The target is UPF0102 protein DNJ96_06500 from Gammaproteobacteria: MNDDRRQDSGRAAEARALAFLSAKGLRLLARNWSCRSGEIDLVMLDGGTVVFVEVRYRKHSAWGGALESIDARKRQKLIRTAQFFLLKEQRWSNHPCRFDVIAMDSEQEINWLRNAFDG

The starting antibody Fv, with heavy (HC) and light (LC) chains each numbered sequentially, is: VH: EVQLVESGGDLVKPGGSLKLSCAASGFTFSDYMMSWVRQTPDKRLEWVATIGQSGYQSYYPDTVKGRFTISRDNAKNTLYLQMSSLKSEDTAMYYCTRNGENEDGDNVQMAYWGQGTSVTVSS VL: NIMMTQSPSSLAVSAGEKVTMNCKSSQSLYESVFNENFLAWYQQKPGQSPKLLIYWASNRYSGVPDRFTGSGSGTDFTLTISSVQTEDLAVYYCHQDLGVPPYTFGGGTKLEIK

All structures and binding changes described here are computed by a model, not measured.

The first candidate is HC Y59V, in CDR-H2, where the tyrosine hydrogen-bonds to the backbone of target S34. For this replacement, the model expects binding to fall sharply. No reliable pose emerges, probably because valine has neither the reach nor the hydroxyl for that bond. The starting design remains the current lead.

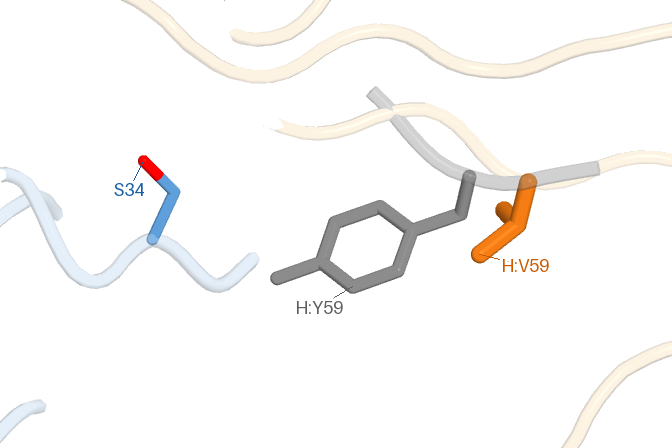
HC Y59V is shown beside target S34, with the old side chain gray, the new one orange and target residues blue. Only one of the repeated predictions is pictured each time, with dashes for its possible hydrogen bonds; some don't hold up in repeat predictions, and the text doesn't count them.

HC M33L/N107D alters a CDR-H1 methionine lying against target S34, C35 and R36, and a CDR-H3 asparagine against target R36 and S37. As the model sees it, the pair is a gain for binding. Leucine retains the C35 and R36 contacts, while aspartate rests on R36 and forms a salt bridge with target K77. The added charge may suit this basic surface, though neither replacement is tested alone. Both enter the current lead.

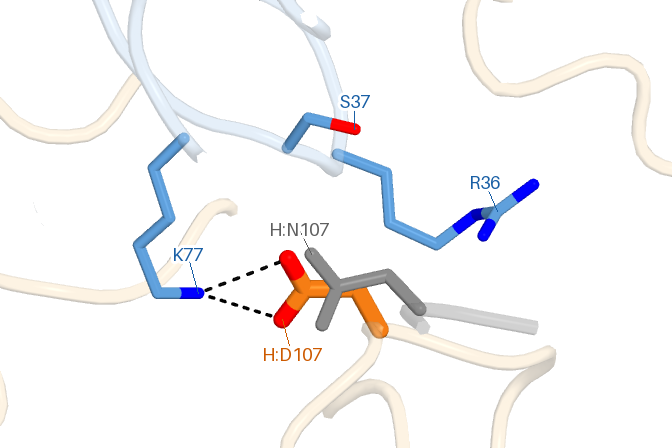
HC N107D is shown with target R36, S37 and K77.

HC Y56Q/LC L98F changes a CDR-H2 tyrosine that hydrogen-bonds to target R11 and contacts N32, plus a CDR-L3 leucine that grazes target F84. Should the binder carry both, its predicted affinity drops steeply. The complex cannot be modelled with confidence, so the cause is unresolved, and neither is kept.

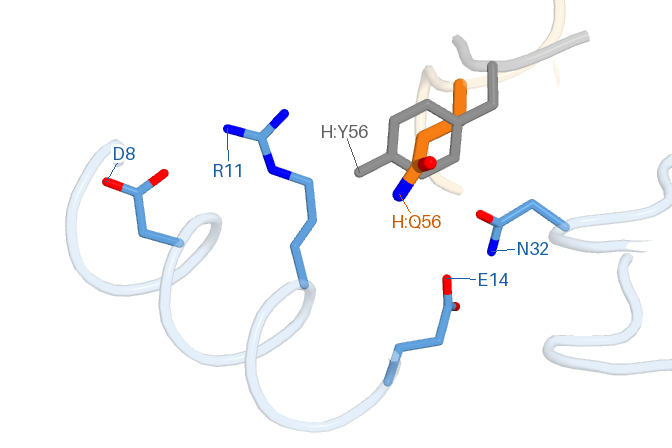
HC Y56Q appears among target D8, R11, E14 and N32.

LC L98I changes only that leucine at the fringe of target F84. Predicted binding deteriorates greatly against the current lead, and the candidate, lacking a dependable pose, is dropped. So faint a contact does not explain the loss; branching nearer the backbone may distort CDR-L3.

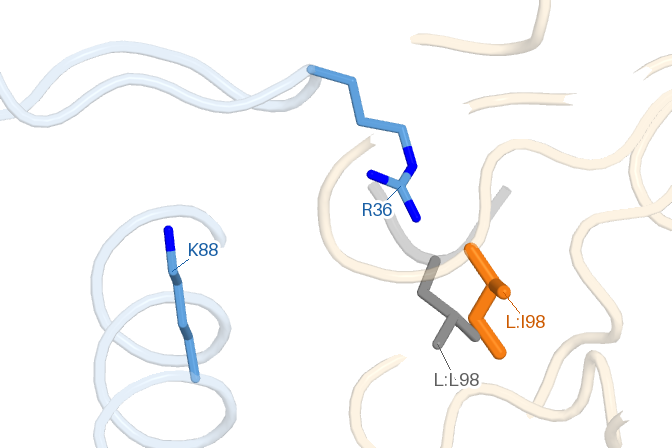
LC L98I is drawn with target R36 and K88.

HC D106L/LC F34Y replaces a CDR-H3 aspartate salt-bridged to target R80 and a CDR-L1 phenylalanine lying along the target helix at R80, Q83, F84 and L87. This variant is predicted to leave the antibody better able to bind. Leucine now leans on R80, and tyrosine contacts R80 and F84 while hydrogen-bonding to target S37. HC D107 trades target K77 for a salt bridge with R36 and a hydrogen bond to S37, and LC E31 meets target F84. The benefit may come from this wider rearrangement, and both replacements are carried forward.

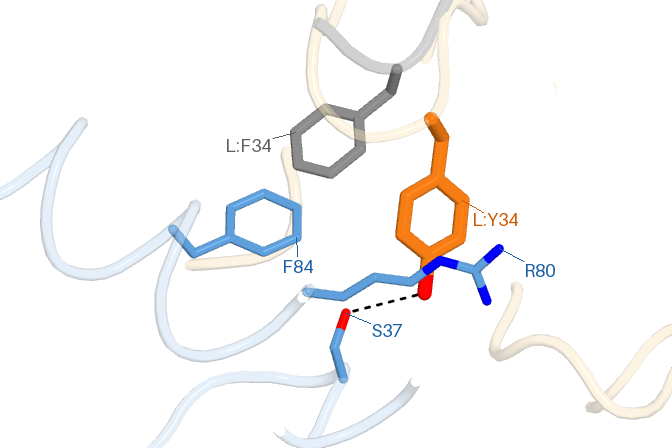
LC F34Y is shown in superposition with target S37, R80 and F84.

In HC Q53G/G105L, the CDR-H2 glutamine being replaced hydrogen-bonds to the backbone of target C35 and touches G38 and E39; the CDR-H3 glycine has no steady partner. What the pair does, in the model, is reduce binding severely. No trustworthy pose results, and the current lead stands. A lost backbone anchor or a loop strained without its glycine could be responsible.

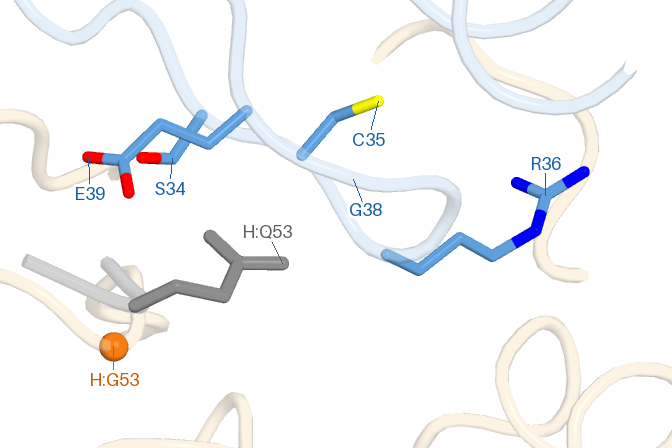
HC Q53G is drawn with target S34, C35, R36, G38 and E39.

LC G99L adds a side chain where the CDR-L3 backbone hydrogen-bonds to the backbone of target R36. Here the model expects binding to fall a long way, and it cannot place the antibody securely. Such close approach probably needs the small size or flexibility of glycine, which stays.

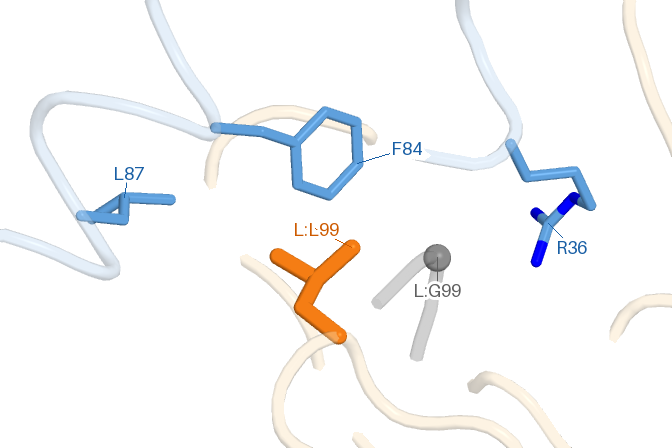
LC G99L is overlaid on the earlier pose, with target R36, F84 and L87.

LC D97R reverses the charge of a CDR-L3 residue that holds target R36 by a salt bridge and a backbone hydrogen bond. In the model's view, this is a heavy loss for binding. The pose is uncertain, but repulsion between the arginines is a likely cause, and aspartate is retained.

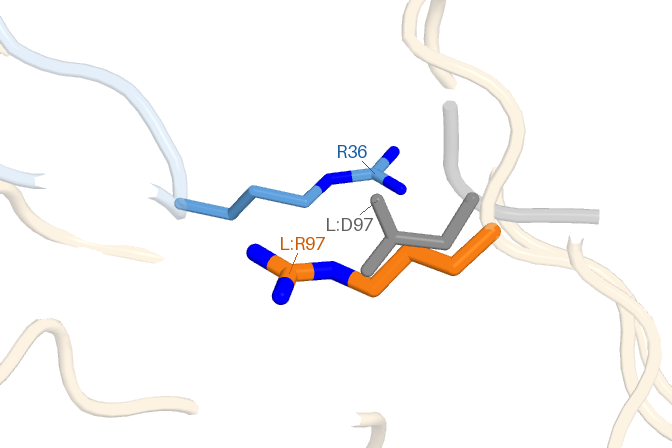
LC D97R is shown beside target R36.

HC S54A/D107S changes a CDR-H2 serine hydrogen-bonded to target E39 and the aspartate that engages target R36 and S37. Should the binder carry this pair, its affinity is expected to plunge. No convincing complex forms, and the candidate is set aside. Losing the hydroxyl, the charge or both could account for it.

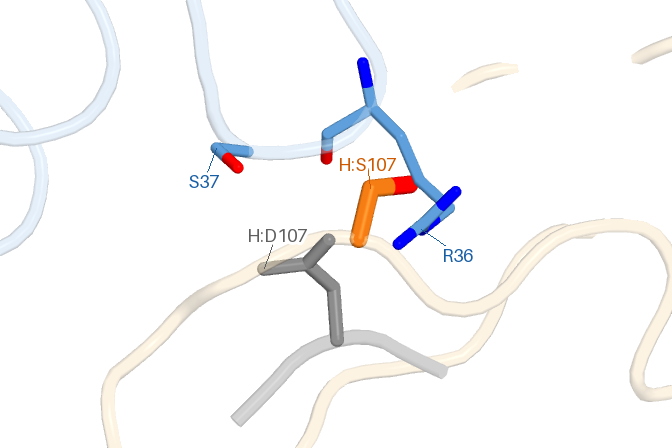
HC D107S is overlaid on the earlier pose, with target R36 and S37.

HC L33D/V108T replaces the leucine against target C35 and R36 and a CDR-H3 valine whose backbone hydrogen-bonds to R36. Modelled binding deteriorates badly relative to the current lead, which is kept. With no settled pose, one can only suspect that a carboxylate fits poorly where leucine gives nonpolar contact; the threonine may also contribute.

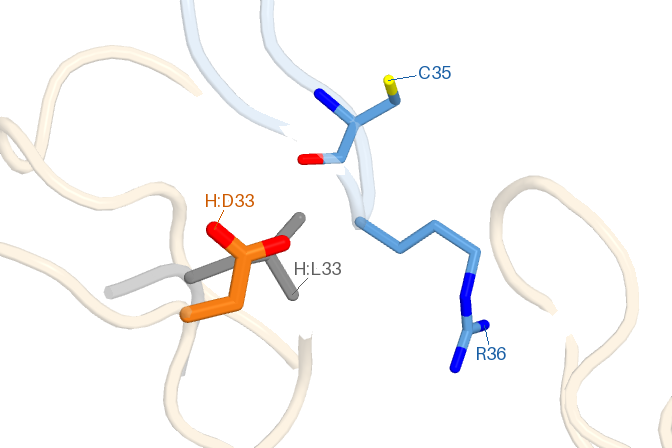
HC L33D appears with target C35 and R36.

LC D97E lengthens the CDR-L3 acid paired with target R36 by one methylene. The variant is predicted to be far less able to bind, and is not adopted. Its backbone hydrogen bond survives, but the salt bridge disappears, as do the bonds from HC D107 and LC Y34 to target S37. A new backbone bond from HC G105 to target R73 does not compensate. This position apparently depends on length as well as charge.

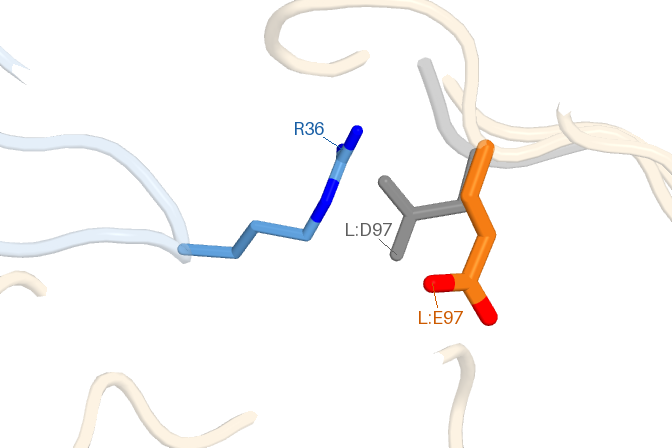
LC D97E is drawn next to target R36.

HC Y56F/LC V100Y removes the hydroxyl from the tyrosine at target R11 and N32, and enlarges a CDR-L3 valine that touches target F84 and K88. The computed effect is to cut binding drastically, leaving no credible pose, and neither replacement is kept. Crowding against the helix is plausible, but cannot be separated from loss of the hydrogen bond to R11.

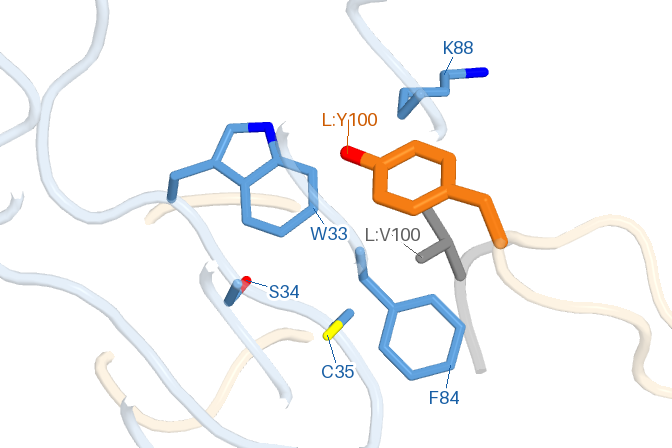
LC V100Y is shown among target W33, S34, C35, F84 and K88.

LC F38E puts an acid in place of a CDR-L1 ring resting on target F84. For this replacement, the model expects binding to rise. Glutamate forms a salt bridge with target R36, joining LC D97 and HC D107. Nearby hydrogen bonds shift: those to target S37 lapse, and HC D107 takes over from HC V108 in making a backbone bond to R36. Pairing with the arginine seems worth more than the aromatic contact, and this candidate becomes the current lead.

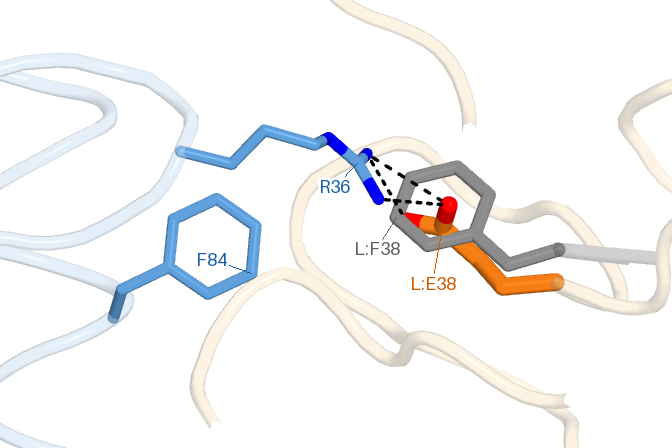
LC F38E appears with target R36 and F84.

HC Y56S/N99D shrinks the tyrosine against target R11 and N32 and makes a CDR-H3 asparagine beside target R36 acidic. By the model's reckoning, the pair makes little difference to binding, so the current lead is unchanged. Serine hydrogen-bonds to N32, and aspartate touches R36 without forming a salt bridge. The ring appears dispensable here, although opposing effects could be cancelling.

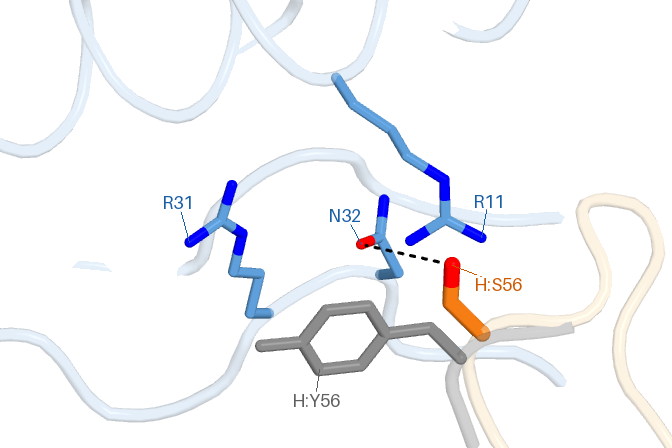
HC Y56S is drawn with target R11, R31 and N32.

HC Q53Y/LC P101E replaces the glutamine now hydrogen-bonded to the backbone of target C35 and G38, and a CDR-L3 proline that only brushes target K88. With both in place, predicted affinity falls steeply, the pose becomes unreliable, and the candidate is discarded. Tyrosine may be unable to reproduce the amide's bonds, or CDR-L3 may need the stiffness of proline.

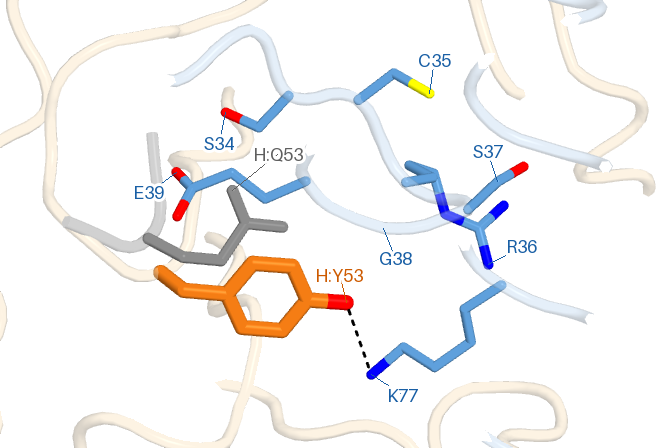
HC Q53Y is shown with target S34 through E39 and K77.

HC V108Y/LC E38F enlarges a valine in marginal contact with target R36 and restores phenylalanine in place of the glutamate salt-bridged to that arginine. Predicted binding declines from that of the current lead, and neither is adopted. Tyrosine still only skims R36, and phenylalanine returns to target F84. The hydrogen bonds to target S37 reappear and HC E101 pairs with target K77, while HC Q57 leaves target W33. The result fits a preference for glutamate at LC 38, though the tyrosine's share is unknown.

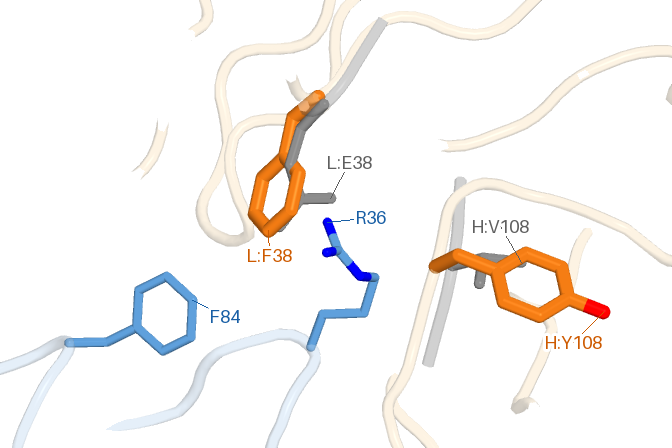
LC E38F and HC V108Y are shown with target R36 and F84.

The best design overall, predicted to bind far better than the start and with a confidently modelled interface, carries HC M33L/D106L/N107D and LC F34Y/F38E: VH: EVQLVESGGDLVKPGGSLKLSCAASGFTFSDYLMSWVRQTPDKRLEWVATIGQSGYQSYYPDTVKGRFTISRDNAKNTLYLQMSSLKSEDTAMYYCTRNGENEDGLDVQMAYWGQGTSVTVSS VL: NIMMTQSPSSLAVSAGEKVTMNCKSSQSLYESVYNENELAWYQQKPGQSPKLLIYWASNRYSGVPDRFTGSGSGTDFTLTISSVQTEDLAVYYCHQDLGVPPYTFGGGTKLEIK

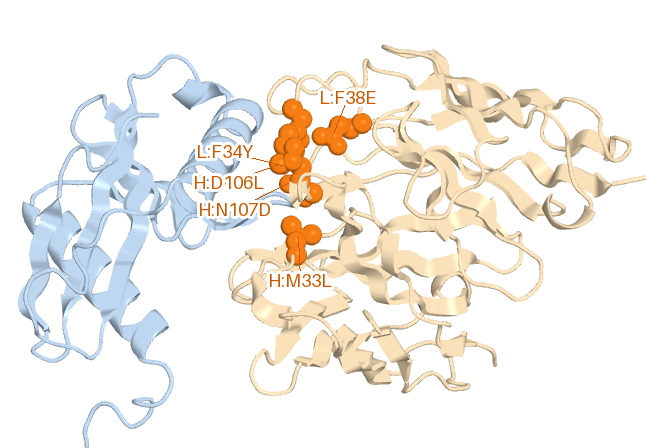
The whole final complex is shown with the target pale blue, the binder pale orange and side chains that differ from the start as orange spheres.

The predictions favor a binder built around the target's loop residue R36. Aspartates at LC 97 and HC 107 and glutamate at LC 38 meet its charge, leucine at HC 33 lies alongside it, and glycine at LC 99 pairs with its backbone. Placement appears to matter as much as charge, since even glutamate at LC 97 loses the salt bridge.

On either side, the favored design hydrogen-bonds to the target's strands at S34, C35, G38 and E39 through the amides and hydroxyls of HC Q53, S54, Q57 and Y59. It covers the target helix around F84 with the nonpolar and aromatic side chains of LC V33, Y34 and V100. HC 56 can be tyrosine or, at least alongside HC N99D, serine.

The predictions disfavor a positive or longer side chain at LC 97, isoleucine at LC 98, bulk at LC 99 and valine at HC 59. Paired replacements also caution, less specifically, against giving up HC Q53 or S54, putting an acid at HC 33, or altering LC V100 or P101. Every candidate that changes CDR-L3 is predicted to bind far worse, so that loop is best left as it is.